The starting design was a 72-residue minibinder of two helices, modelled against a YfaZ family outer membrane protein from the Enterobacter cloacae complex.

Target: MRASTCLFIFVSFISTKALAFGADMTASEDYLSVRGGTGNPGEAGLSLQATWFKNNETGYALGGVAGFGIPIGRFTITPESGILYLNTEQGEDGVAVIPGGKVSIEVGRSISLFGEYLYAPDELSDNIRSFRDYNAGVRYTMLRPISIIAGYRHAEYTSSDYKNKTLAEGIYLGGSVWF

Starting design: SEEEEEELRELADFYFEQYLANAFELVDLLLSSDDSDDGDKEEQRKERRRVFAEATEAFIKFLEVVEKLDQL

Folding the sequences together gives this model.
Amino acid sequence: MRASTCLFIFVSFISTKALAFGADMTASEDYLSVRGGTGNPGEAGLSLQATWFKNNETGYALGGVAGFGIPIGRFTITPESGILYLNTEQGEDGVAVIPGGKVSIEVGRSISLFGEYLYAPDELSDNIRSFRDYNAGVRYTMLRPISIIAGYRHAEYTSSDYKNKTLAEGIYLGGSVWF
Amino acid sequence: SEEEEEELRELADFYFEQYLANAFELVDLLLSSDDSDDGDKEEQRKERRRVFAEATEAFIKFLEVVEKLDQL
Repeated sequence: MRASTCLFIFVSFISTKALAFGADMTASEDYLSVRGGTGNPGEAGLSLQATWFKNNETGYALGGVAGFGIPIGRFTITPESGILYLNTEQGEDGVAVIPGGKVSIEVGRSISLFGEYLYAPDELSDNIRSFRDYNAGVRYTMLRPISIIAGYRHAEYTSSDYKNKTLAEGIYLGGSVWF
Repeated sequence: SEEEEEELRELADFYFEQYLANAFELVDLLLSSDDSDDGDKEEQRKERRRVFAEATEAFIKFLEVVEKLDQL
């Protein structure tokens, strides 16, 4: 393989990754969450995102989510799927594939509402029995690329001994930058 | 009115800065909690709750001001 061919492939790959990117950071009293990558998750087209979550009491999670936004008027409907790795405070690990979706609606020039649901049944989970993540909120975009966010999130998993454990619960606040 | 619009913009900037200040403080508190003594965990939780409540209030006030600006 010639060096020029390798350079062409490498430059093409970098150019694709340099398109759109950004991140959301959200927090509540007990947890911090960061989600970022390529493709704006509230807009049309492909999105690929990495996620990181830390709760001071229960542990952390790391994962990725891919989605494809389908614009229908003011609505954008985004089927999604991802992979999640959980590490609990007691040193237990769990992995799950988490399909789901997001709906967002523009309600004003700078304001949108959104809802997201991701669910892993037992068949898509390993070392845990299930995972679910409900998320709904409002986004205010001051100036592209900057937004602020507030919402409500409920994320939980079912342990291997069939006990439900909460990762996130309640109102959260955040901000985002998306180019 | 032009004067009213200017006052609302200043107020929006104030609440946005309040939101960011409290949000950054909350993040600092969440990231530094592992450094505390055993006996101070409840005091840390109260501080995070206070800072979170202030950030929430700033967010709500900011949105109220921006809505008034949109009506002008």

Helix 1 laid L26, V27, L30 and L31 against the target between M25 and L32, while its D34 paired with target K54. Helix 2 rested F52, F59 and F62 on a largely hydrophobic strand surface that included target Y140, M142, I148 and L173. Its R48 and R49 met the target's acidic loop at E29 and D30. All structures and mutational effects described here were computed, and none was measured.

## Mutant 1: L11E, D38E, R45K

Binder L11 and D38 had no lasting target contact, while R45 formed a salt bridge with target E57. The mutations were predicted to leave stability essentially unchanged, and the start remained the working design. Both new glutamates stayed off the interface, and K45 kept the bridge, as expected of another positive side chain.

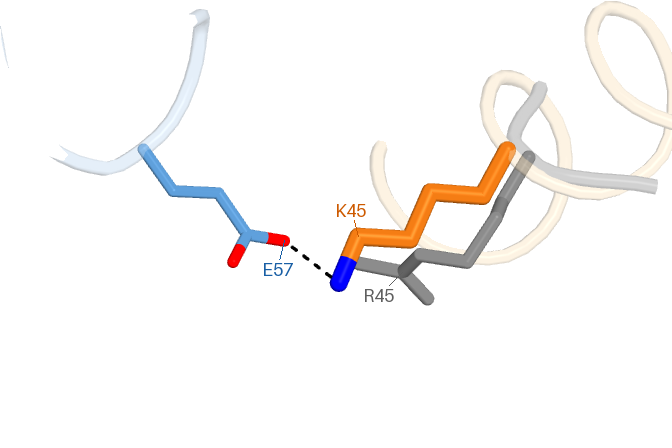
R45K beside target E57, with the old side chain in gray, the new in orange and the target in blue. Each close-up shows one of several predicted models, with close polar atoms joined by dashes; the text goes by what most predictions agree on, which may be fewer bonds.

## Mutant 2: F16Y, L31H, R49Q

The original residues lay against target M142, L32 and E29, respectively. This set was predicted to destabilize the complex severely and was dropped. No reliable pose emerged, so the cause is uncertain, though making hydrophobic contacts more polar may have contributed.

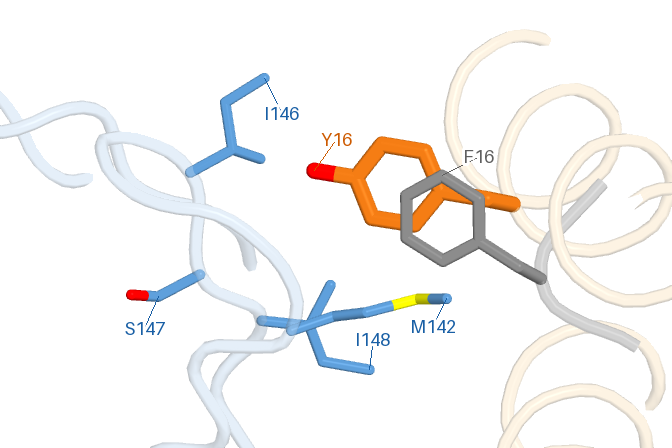
F16Y with target M142, I146, S147 and I148.

## Mutant 3: L31F, R49Y, F59Y

Binder L31 touched target L32, R49 touched target E29, and F59 sat among target V138, I148, I149, A150 and L173. A large destabilization was predicted. The mutant could not be placed with confidence. A hydroxyl might be costly in the nonpolar surroundings of position 59, but the other new rings could equally be responsible.

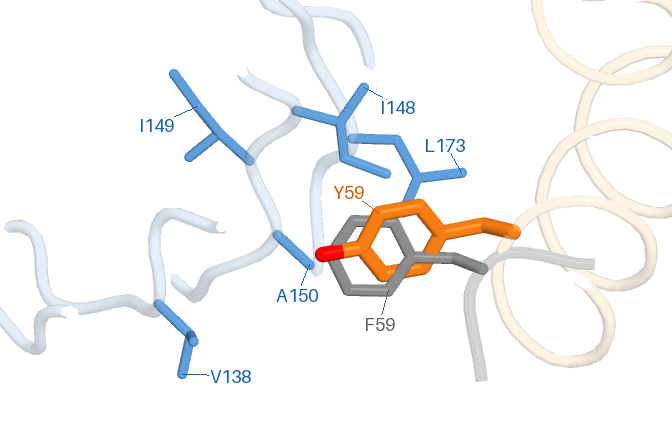
F59Y with target V138, I148, I149, A150 and L173.

## Mutant 4: R48T, R49F, F62E

Binder R48 bonded to the backbone of target E29 and paired with target D30, R49 leaned on E29, and F62 covered target Y140, M142 and I148. The replacements were predicted to destabilize the complex greatly, and again there was no trustworthy pose. Stripping positive charge from beside an acidic loop and putting a carboxylate on a hydrophobic patch were both plausible liabilities.

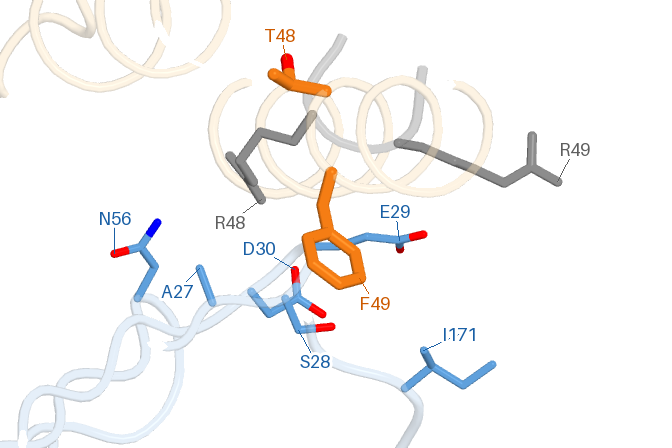
R48T and R49F, laid onto the earlier design's pose, with target A27 to D30, N56 and I171.

## Mutant 5: E2S, L30H, L63M

Binder E2 was away from the interface, L30 rested on target D30 and Y31, and L63 touched target Y140. The combination was predicted to stabilize the complex and became the working design.

H30 kept the leucine's contacts, reached target L32, and hydrogen-bonded to target N56 and the backbones of target S28 and Y31. A backbone hydrogen bond also joined it to target K54, which binder S33 now engaged too. M63 stayed on target Y140, and S2 remained free. Histidine can both pack and satisfy polar groups, making it the likeliest source of the gain, although it was not tested alone.

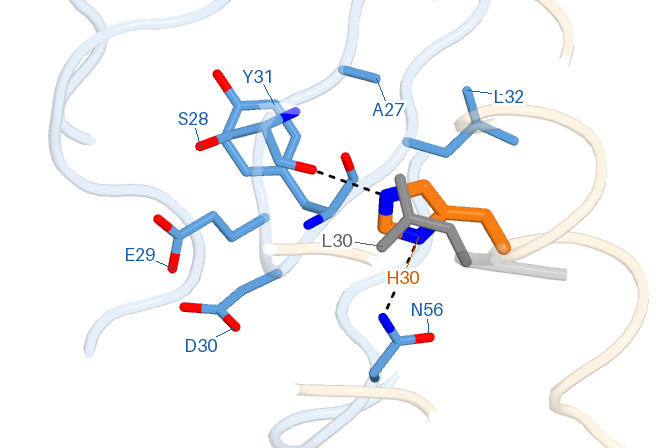
L30H with target A27 to L32 and N56.

## Mutant 6: L26R, L31F, F62Y

Here the old side chains met target A27, target L32, and the target's Y140/M142/I148 patch, respectively. Relative to the working design, the mutant was predicted to be far less stable in complex. R26 bonded to the backbones of target S28, E29 and Y31, but H30 lost its bonds to S28 and Y31, suggesting competition for the same partners. F31 added target W52, while Y62 let go of target M142. New contacts may count for little when they displace existing ones.

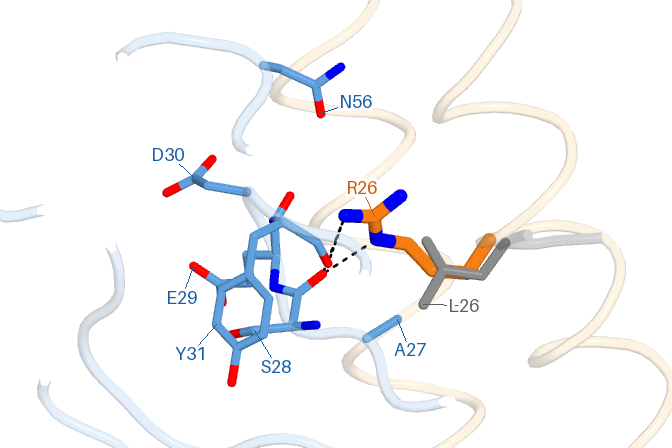
L26R with target A27 to Y31 and N56.

## Mutant 7: L31E, R49K, F59D

Binder L31 lay on target L32, R49 now had a salt bridge to target E29, and F59 covered target I148, I149, A150 and L173. These mutations were predicted to destabilize the complex. E31 made no lasting contact, K49 touched target E29 without the bridge, and D59 retained only target L173. Binder S33 also lost its hydrogen bonds. The acidic side chains were probably poor substitutes on nonpolar surfaces.

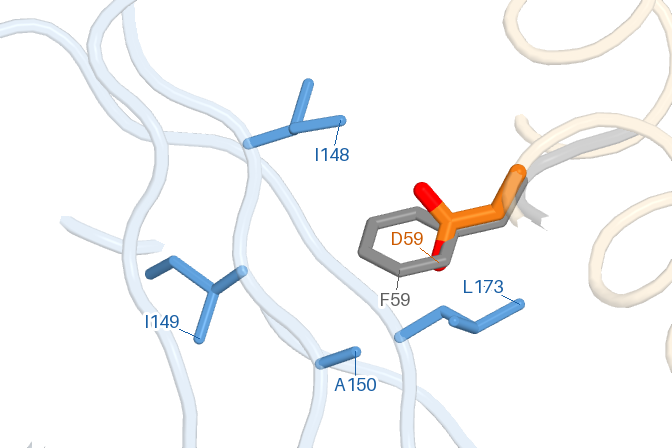
F59D with target I148, I149, A150 and L173.

## Mutant 8: L31V, R49P, M63A

The outgoing residues contacted target L32, E29 and Y140, respectively. The prediction was a sharp loss of stability. V31 touched target S4 instead of L32, A63 no longer reached target Y140, and P49 lacked the salt bridge. Shorter side chains and a proline that could distort helix 2 likely outweighed a new bridge from binder D35 to target R2.

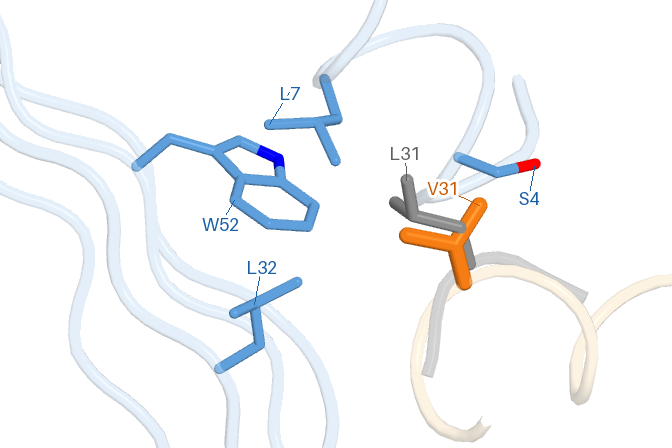
L31V with target S4, L7, L32 and W52.

## Mutant 9: F16Y, R45Y, M63L

Binder F16 touched target M142, R45 paired with target E57, and M63 touched target Y140. The trio was predicted to destabilize the complex. Y16 added target I148 and Y45 settled on target E29, but L63 lost target Y140. The salt bridges from binder positions 34, 45 and 49 disappeared, which may explain the decline.

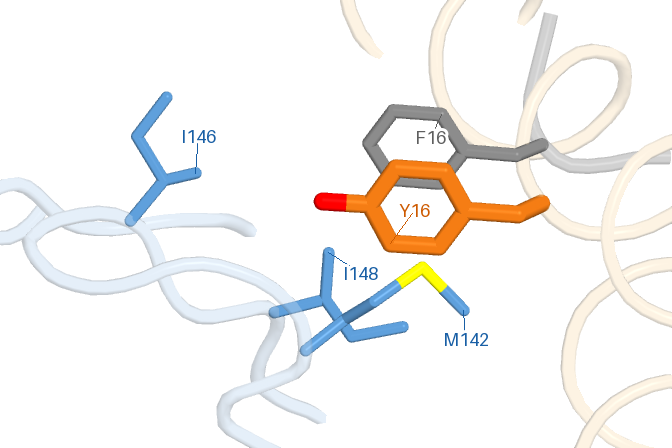
F16Y with target M142, I146 and I148.

## Mutant 10: L26F, F52M, T56F

Binder L26 rested on target A27, T56 grazed target L173, and F52 spanned target S28, E29 and I171 to L173. The changes were predicted to destabilize the complex heavily. With no dependable pose, loss of the central ring and crowding by the new ones remain only guesses.

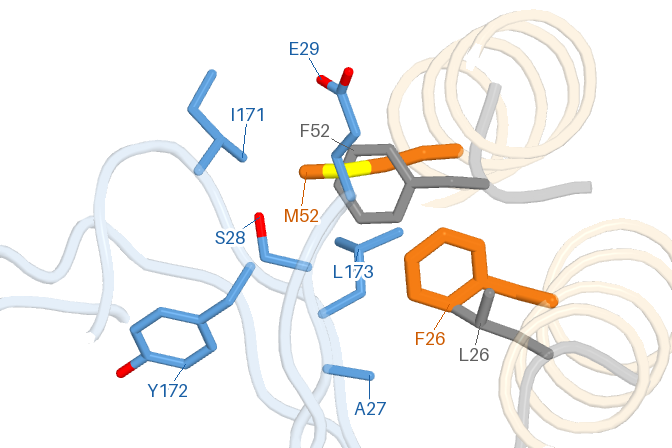
F52M and L26F with target A27 to E29 and I171 to L173.

## Mutant 11: V27A, A55M, V66E

Binder V27 lay against target M25 and L32, A55 scarcely reached target L173, and V66 touched target Y140. Together the mutations were predicted to stabilize the complex, and this mutant became the working design.

Binder A27 kept the valine's partners, M55 packed against target L173, and E66 hydrogen-bonded to target Y140 while still lying against it. Binder Y19 gained packing with target G174, though F59 lost target I149. The longer methionine probably filled spare room and the glutamate suited the tyrosine's hydroxyl, but their contributions were not separated.

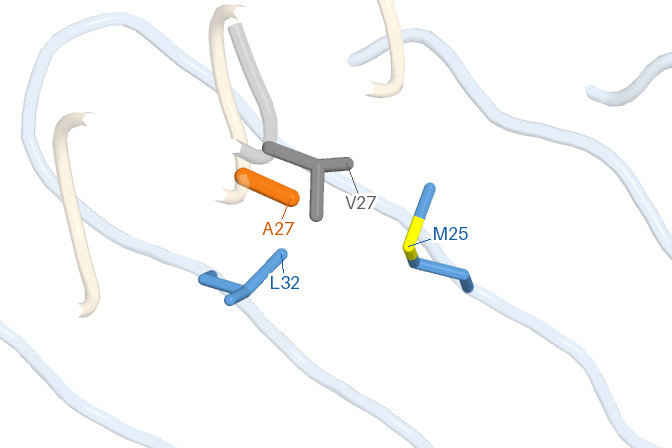
V27A with target M25 and L32.

## Mutant 12: L20V, A23G, D40E

Of these binder residues, only A23 touched the target, lightly, at M25. The mutant was nonetheless predicted to destabilize the complex markedly. V20 and G23 only brushed the target, and E40 stayed clear. The pose shifted: binder F16 lost target M142 and I148, and Y19 moved from target I148 toward M25. Valine and glycine favor helices less than the residues they replaced, so helix 1 may have been unsettled.

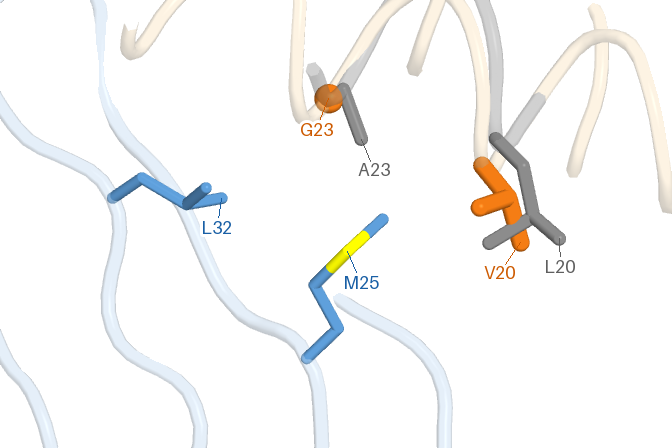
A23G and L20V with target M25 and L32, the old binder laid onto the new pose.

## Mutant 13: Q18E, R45K, K46A

In the working design, none of these residues held a lasting target contact. Predicted stability was about the same, and the mutations were not kept. K45 merely skimmed target D30 and E57, and the others stayed free, consistent with tolerant surface positions.

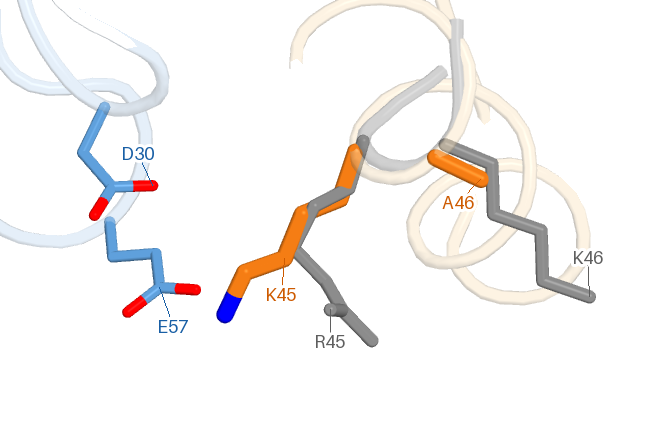
R45K and K46A with target D30 and E57.

## Mutant 14: F52L, F59N, F62L

These binder phenylalanines covered the target from S28 and E29, across L173 and I148, to Y140. Replacing them was predicted to destabilize the complex substantially. L52 kept only target S28 and L173, N59 hardly touched L173, and L62 held only target M142. The smaller side chains apparently could not cover so broad a surface.

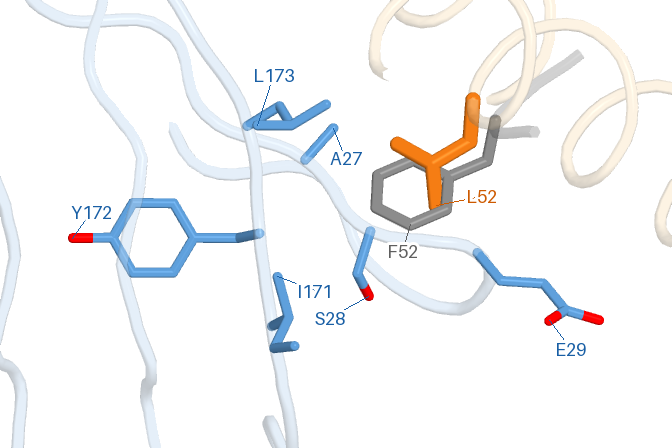
F52L with target A27 to E29 and I171 to L173.

## Mutant 15: D35G, K46A, E67A

Binder D35, K46 and E67 had no persistent target partners. The mutations were predicted to be roughly neutral and were not carried forward. Their replacements also stayed off the interface, which probably explains the indifference.

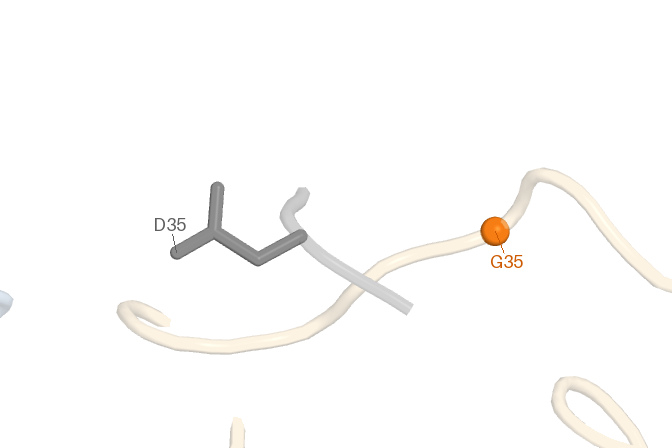
D35G, with the old binder laid onto the new pose and no target residue near enough to draw.

## The final design and the target's preferences

Mutant 11 was the best overall, carrying E2S, V27A, L30H, A55M, L63M and V66E. Its interface was modelled with confidence, and its complex was predicted to be far more stable than the starting one.

Final design: SSEEEEELRELADFYFEQYLANAFELADLHLSSDDSDDGDKEEQRKERRRVFAEMTEAFIKFMEVEEKLDQL

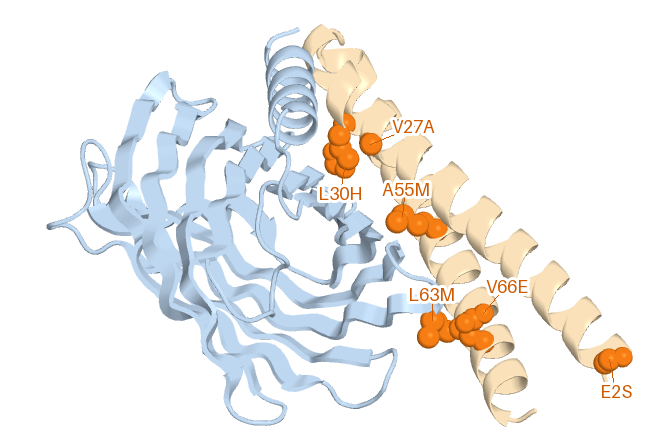
The final complex, with the target in pale blue, the binder in pale orange and mutated side chains as orange spheres.

Because mutations came in groups, the preferences at single positions are inferences. The predictions favor broad hydrophobic coverage of the target's strands around Y140, M142, I148 and L173, using binder F52, F59 and F62, supported by F16, Y19, M55 and M63. On helix 1, they favor leucines at 26 and 31 and allow a small alanine at 27.

Around that core, they favor matched polar partners: binder H30 for the target backbone at S28 and Y31, S33 and D34 for target K54, R48 and R49 for the acidic loop, and E66 for target Y140. They disfavor shrinking the phenylalanines or making them polar, placing acids on hydrophobic patches, competing with H30, and putting proline or glycine in the helices where they face the target.